# Reading the interface between a minibinder and a Spo0A homolog

The target, a stage 0 sporulation protein A homolog from Eubacteriales (possibly one domain of it): MTKVAIVDDQNITRQFFSYFIKDSAEFELVATLKDGEEAISFCKNNAVDLILMDIVMVGGMNGLDASREIKAIRPSIKIIIITSMPEVSYIEKAREIGVDSFWYKELEEVPILTVMERTMKGEHIYPDSTPELMIGNAKSTEFTDMELEILREVTTGATNKEISEKLFVSPATVNYYINDLLVKTGYKNRVQLAVKARLEGLVISDEKNEDN

The starting design, a 63-residue minibinder: MTKEEKEKEVEYLEERSPVILDERLRKTFLRQLKIILKENDKLFEKLYEFLYDVIEEKIKENQ

The site centers on a target helix that displays Ile12, Phe16, Tyr19, Phe20 and Asp23. The binder lays its third helix against these residues, while its second helix touches the same stretch and reaches the target loops around Ser84 and Lys105 to Pro111. All structures and binding outcomes here are computed, and none has been checked by experiment.

Each mutant is built on the running best and compared with it, beginning with the starting design.

## 1. L43V and L47K

Computed for L43V with L47K: much weaker binding to the target. In the running best, binder Leu43 rests on target Tyr19, Phe20 and Asp23, and binder Leu47 on target Phe16, Tyr19 and Phe20. Valine shortens the first side chain, and lysine brings a charge to the aromatic patch under the second. Either could be costly, but the mutant has no reliable docked structure to tell us which.

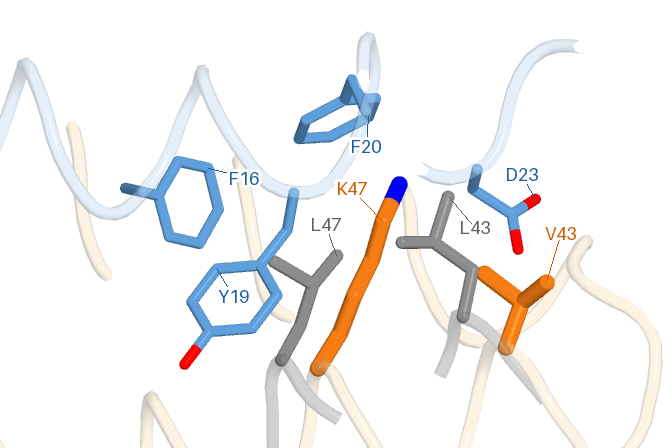
L43V and L47K laid onto the earlier pose by target Phe16, Tyr19, Phe20 and Asp23, with old side chains gray, new ones orange and target residues blue. The close-ups each come from a single predicted structure, whose polar contacts are dashed; the text follows the consensus of the predictions, so the two can differ.

## 2. Q32R and E39Q

My read on Q32R with E39Q: probably a large loss in affinity. Binder Gln32 sits against target Phe16, Phe20 and Trp103, whereas binder Glu39 only grazes target Pro111. The mutant cannot be placed with confidence. Fitting a long, charged arginine among those rings seems the likelier problem, though the swaps are not tested separately.

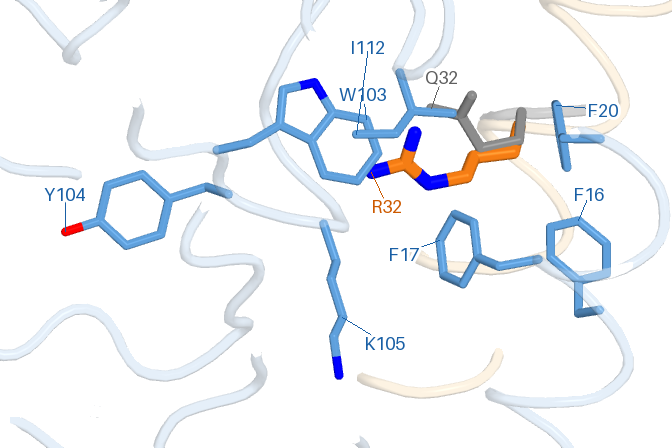
Q32R laid onto the earlier pose near target Phe16, Phe17, Phe20 and Trp103.

## 3. L43Y and V54A

Carrying L43Y and V54A, the binder is predicted to be severely impaired relative to the running best. Tyrosine may crowd the place where binder Leu43 meets target Tyr19 and Phe20, while alanine trims the side chain with which binder Val54 covers target Ile12. No dependable pose emerges, so both explanations remain inferences.

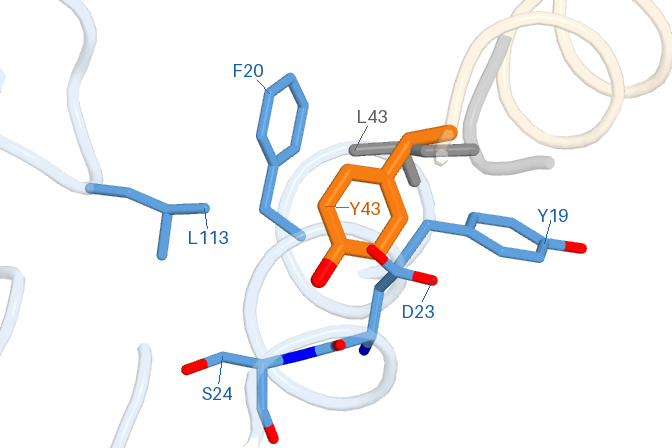
L43Y laid onto the earlier pose beside target Tyr19, Phe20 and Asp23.

## 4. L47Y and L51I

In this binder, L47Y with L51I sharply reduces modelled binding. Both binder leucines lean on target Phe16, and Leu47 also meets target Tyr19 and Phe20. Tyrosine adds bulk and a hydroxyl, and isoleucine moves the branch closer to the backbone. The mutant's placement is uncertain, suggesting that this patch needs the right shape as well as nonpolar surface.

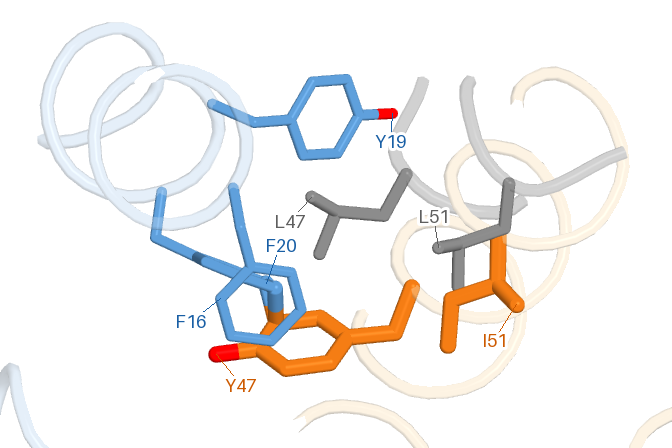
L47Y and L51I with target Phe16, Tyr19 and Phe20.

## 5. P18K and F29L

The P18K/F29L mutant probably binds the target better. Binder Leu29 keeps the phenylalanine's contacts with target Ile12 and Phe16 but gives up Thr13. Nearby, binder Leu25 moves from target Gln10 to Ile12, a better match for a nonpolar side chain, and binder Gln32 leaves target Phe20.

Binder position 18 makes no lasting target contact with either residue, though replacing proline could steady the first helix. Either swap may be responsible, and both enter the running best.

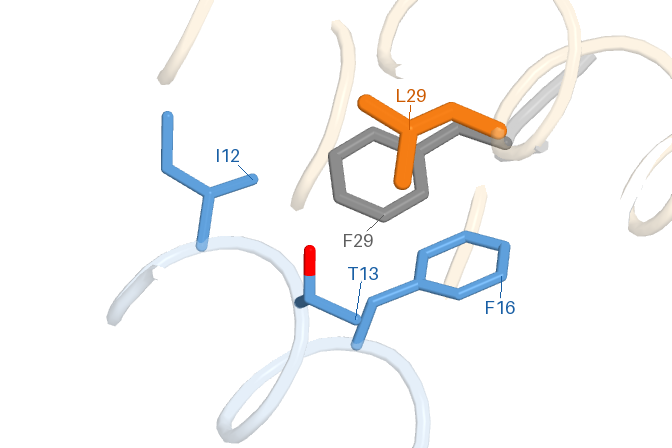
F29L with target Ile12, Thr13 and Phe16.

## 6. R24V, T28Y, I36S and E39I

Bottom line on R24V, T28Y, I36S and E39I: far poorer predicted binding. Beforehand, binder Arg24 reaches target Ser84 and Met85, binder Thr28 lies against target Phe17 and Lys105, and binder Ile36 covers target Phe20. The swaps shorten the first, enlarge the second and make the third small and polar, besides removing the peripheral charge at binder position 39. Without a trustworthy pose, we cannot divide the blame.

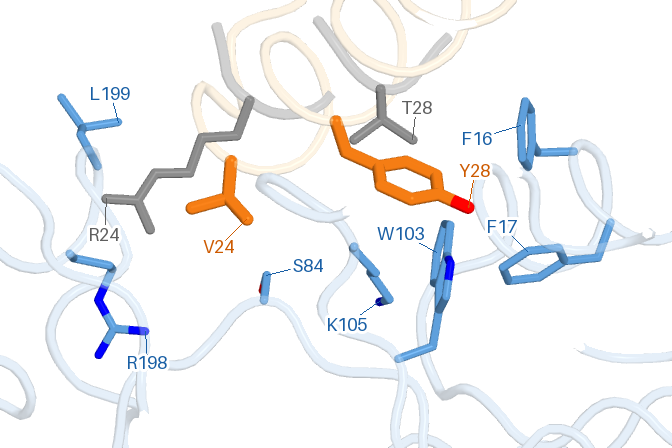
R24V and T28Y near target Phe17, Ser84, Trp103 and Lys105.

## 7. R24Q, L25A, I36L and L47Y

Computed for R24Q, L25A, I36L and L47Y: much weaker binding, with no settled docking position. Alanine removes most of the binder side chain that covers target Ile12, glutamine drops the charge near target Ser84, and leucine reshapes the contact with target Phe20. L47Y appears in a second large loss, which makes it a suspect without isolating it.

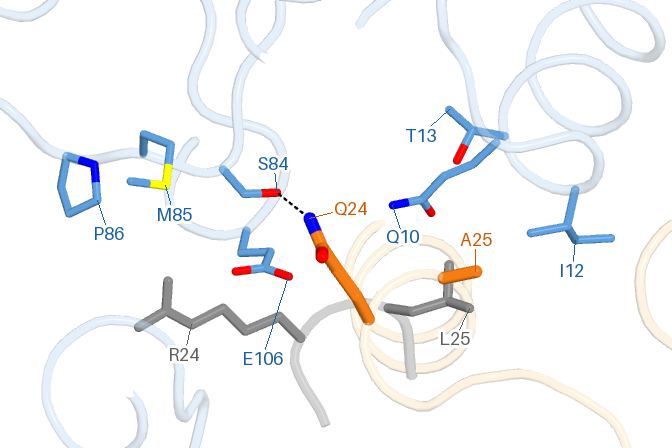
R24Q and L25A near target Gln10, Ile12, Ser84 and Met85.

## 8. F50G and L51M

My read on F50G with L51M: probably a steep drop in affinity. Binder Phe50 spreads across target Ile12, Gln15, Phe16 and Tyr19. Glycine removes that whole side chain and tends to loosen a helix, which looks more drastic than offering methionine to target Phe16. The model finds no convincing way to dock this mutant.

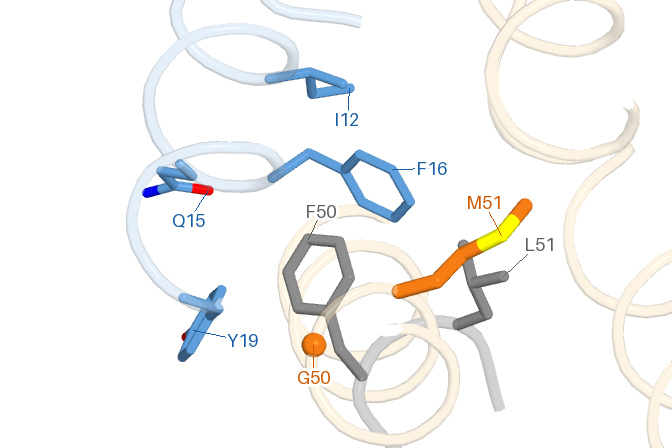
F50G and L51M with target Ile12, Gln15, Phe16 and Tyr19.

## 9. L33D and L43M

Carrying L33D and L43M, the binder is expected to be badly impaired in binding, and its pose is unresolved. Binder Leu33 only brushes target Phe16, but it may support the binder's own fold, where a buried aspartate would be costly. Methionine also replaces the branched binder Leu43 against target Tyr19 and Phe20 with a more flexible chain.

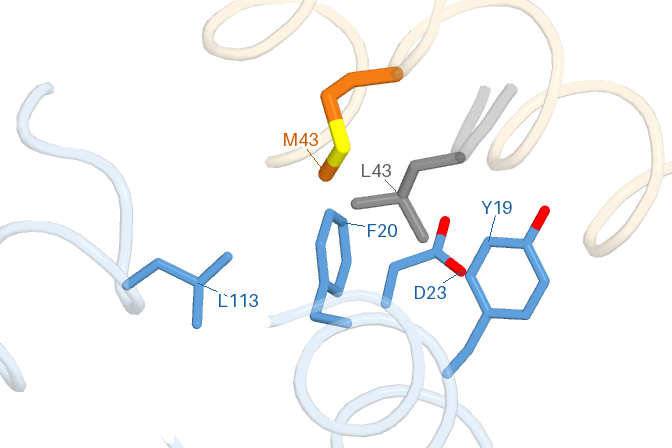
L43M with target Tyr19, Phe20 and Asp23.

## 10. L43M and L51Y

In this binder, L43M with L51Y greatly reduces predicted binding, again leaving no credible pose. Tyrosine may be too large where binder Leu51 meets target Phe16. Valine, tyrosine and methionine at binder position 43 have all accompanied large losses, hinting that leucine fits best there, although each came with a second swap.

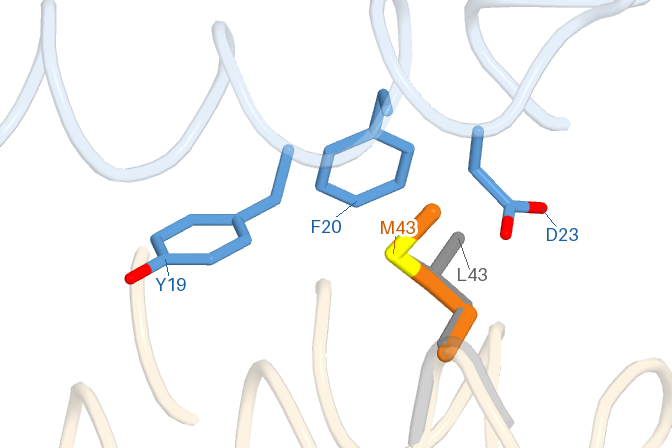
L43M laid onto the earlier pose by target Tyr19, Phe20 and Asp23.

## 11. E39L and F50T

The E39L/F50T mutant probably binds the target far worse. Binder Thr50 only skims target Ile12, Gln15 and Tyr19 and misses Phe16. Binder Leu39 picks up target Phe20, and the pose shifts: binder Arg24 trades target Ser84 for Gln10 and a salt bridge to Asp9, while binder Thr28 leaves target Phe17 to hydrogen-bond with Gln10. Binder Leu25 loses target Ile12. The new contacts apparently cannot repay the lost nonpolar packing.

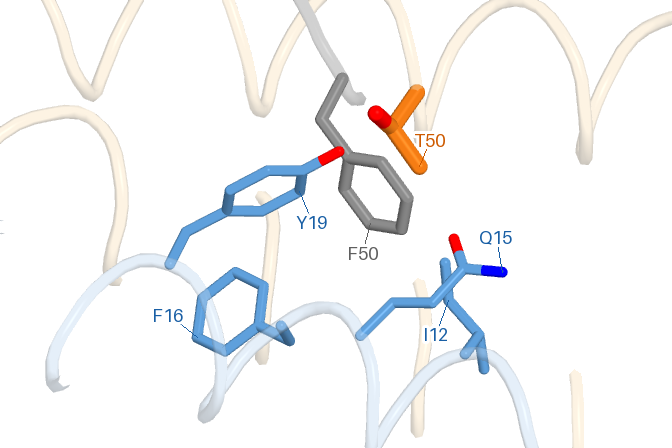
F50T with target Ile12, Gln15, Phe16 and Tyr19.

## 12. L25V and F50Y

Bottom line on L25V with F50Y: predicted binding is essentially unaffected. Binder Tyr50 keeps the phenylalanine's contacts with target Ile12, Gln15, Phe16 and Tyr19. Set beside the glycine and threonine mutants, this suggests that the ring is what counts. Binder Val25 touches target Gln10 instead of Ile12, and binder Ile35 loses target Glu109. Neither swap is carried forward.

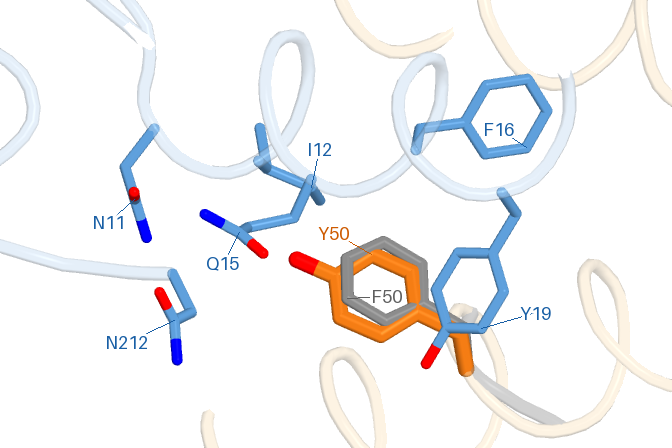
F50Y near target Ile12, Gln15, Phe16 and Tyr19, with the old binder laid onto the new pose.

## 13. K27R and Q32N

Computed for K27R with Q32N: tighter binding to the target. Binder Lys27 merely rests against target Glu106, whereas arginine adds a salt bridge, a pairing that suits its broad, charged tip. Binder Asn32 retains the glutamine's contacts in the running best with target Phe16 and Phe17, and its hydrogen bond to the Lys105 backbone, but no longer reaches Trp103.

Binder Arg31 loses a hydrogen bond to the backbone of target Leu107, and binder Leu51 leaves target Phe16. The salt bridge is a plausible source of the gain, though it is not isolated. Both swaps join the running best.

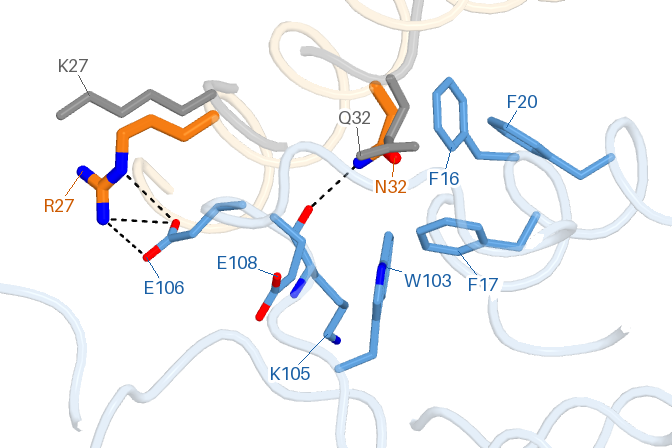
K27R and Q32N with target Phe16, Phe17, Trp103, Lys105 and Glu106.

## 14. D22S and R27V

My read on D22S with R27V: probably a large loss in affinity. Binder Ser22 drops the aspartate's hydrogen bond to target Gln10, and binder Val27 still touches target Glu106 but cannot form a salt bridge. Binder Arg24 also loses target Met85 and its hydrogen bond to the Ser84 backbone. Binder Arg31 gains hydrogen bonds to the backbone of target Glu106 and Leu107, which seemingly do not compensate.

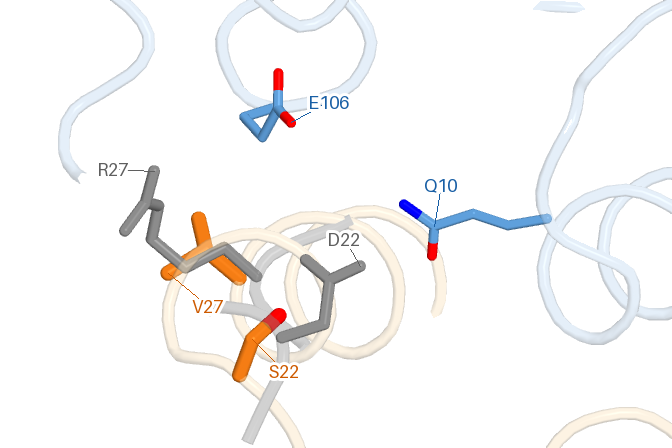
D22S and R27V with target Gln10 and Glu106.

## 15. R31K, K34R, L37A and E39R

Carrying R31K, K34R, L37A and E39R, the binder is predicted to bind better than the running best. Binder Lys31 keeps the arginine's contact with target Glu106 and salt bridge to Glu109, exchanging a hydrogen bond to the Glu108 backbone for packing on Leu107. Binder Arg39 settles on target Pro111, which the glutamate only grazed, and its reversed charge may suit this acidic loop. Binder positions 34 and 37 have no persistent target contact before or after.

Binder Arg24 loses the same contacts as in mutant 14, so their loss alone is unlikely to explain that result. No single swap can be credited here, and all four are kept.

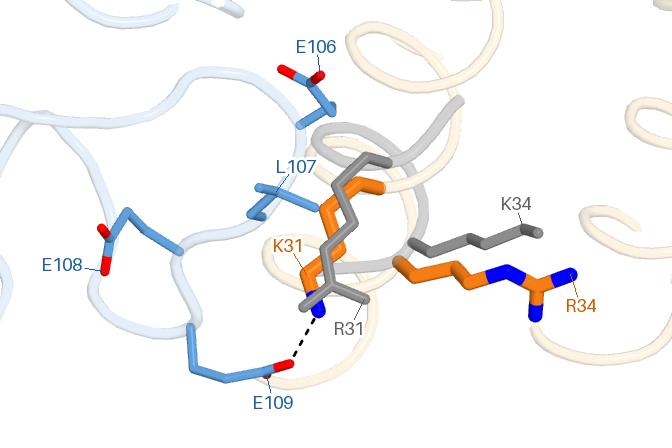
R31K and K34R near target Glu106, Leu107, Glu108 and Glu109.

## What this target wants

Mutant 15 is the best design overall, with a confidently modelled interface and far better predicted binding than the start. It carries P18K, K27R, F29L, R31K, Q32N, K34R, L37A and E39R.

Its sequence: MTKEEKEKEVEYLEERSKVILDERLRRTLLKNLRIIAKRNDKLFEKLYEFLYDVIEEKIKENQ

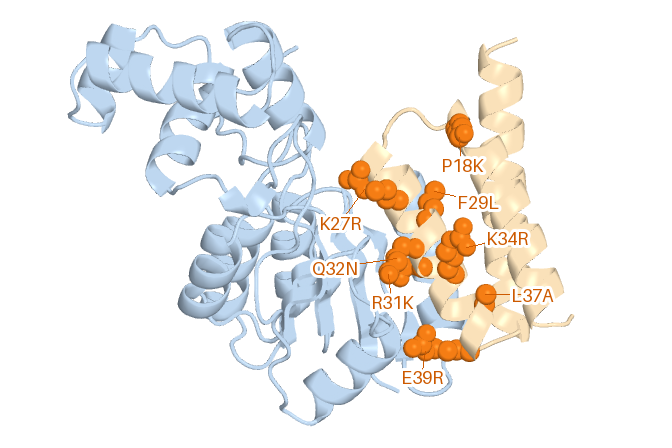
The final complex, with the target pale blue, the binder pale orange and side chains that differ from the start as orange spheres.

The predictions favor a closely fitted nonpolar face over target Ile12, Phe16, Tyr19 and Phe20. On the binder, that means leucines at 43 and 47, phenylalanine or tyrosine at 50, and aliphatic support from Leu25, Leu29, Ile36 and Val54. Compact polar residues, binder Thr28 and Asn32, suit the spot where target Phe17 meets Lys105.

Around that core, the predictions favor positive charge facing the target's acidic loop: binder Arg27 at target Glu106, binder Lys31 at target Glu109 and binder Arg39 by target Pro111. The best design also keeps hydrogen bonds from binder Asp22 to target Gln10, binder Asn40 to target Asp23, and binder Arg24 to the backbone of target Leu199.

Because the swaps come in groups, the warnings are provisional. The predictions argue against removing the ring at binder position 50, resizing the leucines at 43 and 47, placing charge at 32, 33 or 47, and giving up the polar links at 22 and 27 together.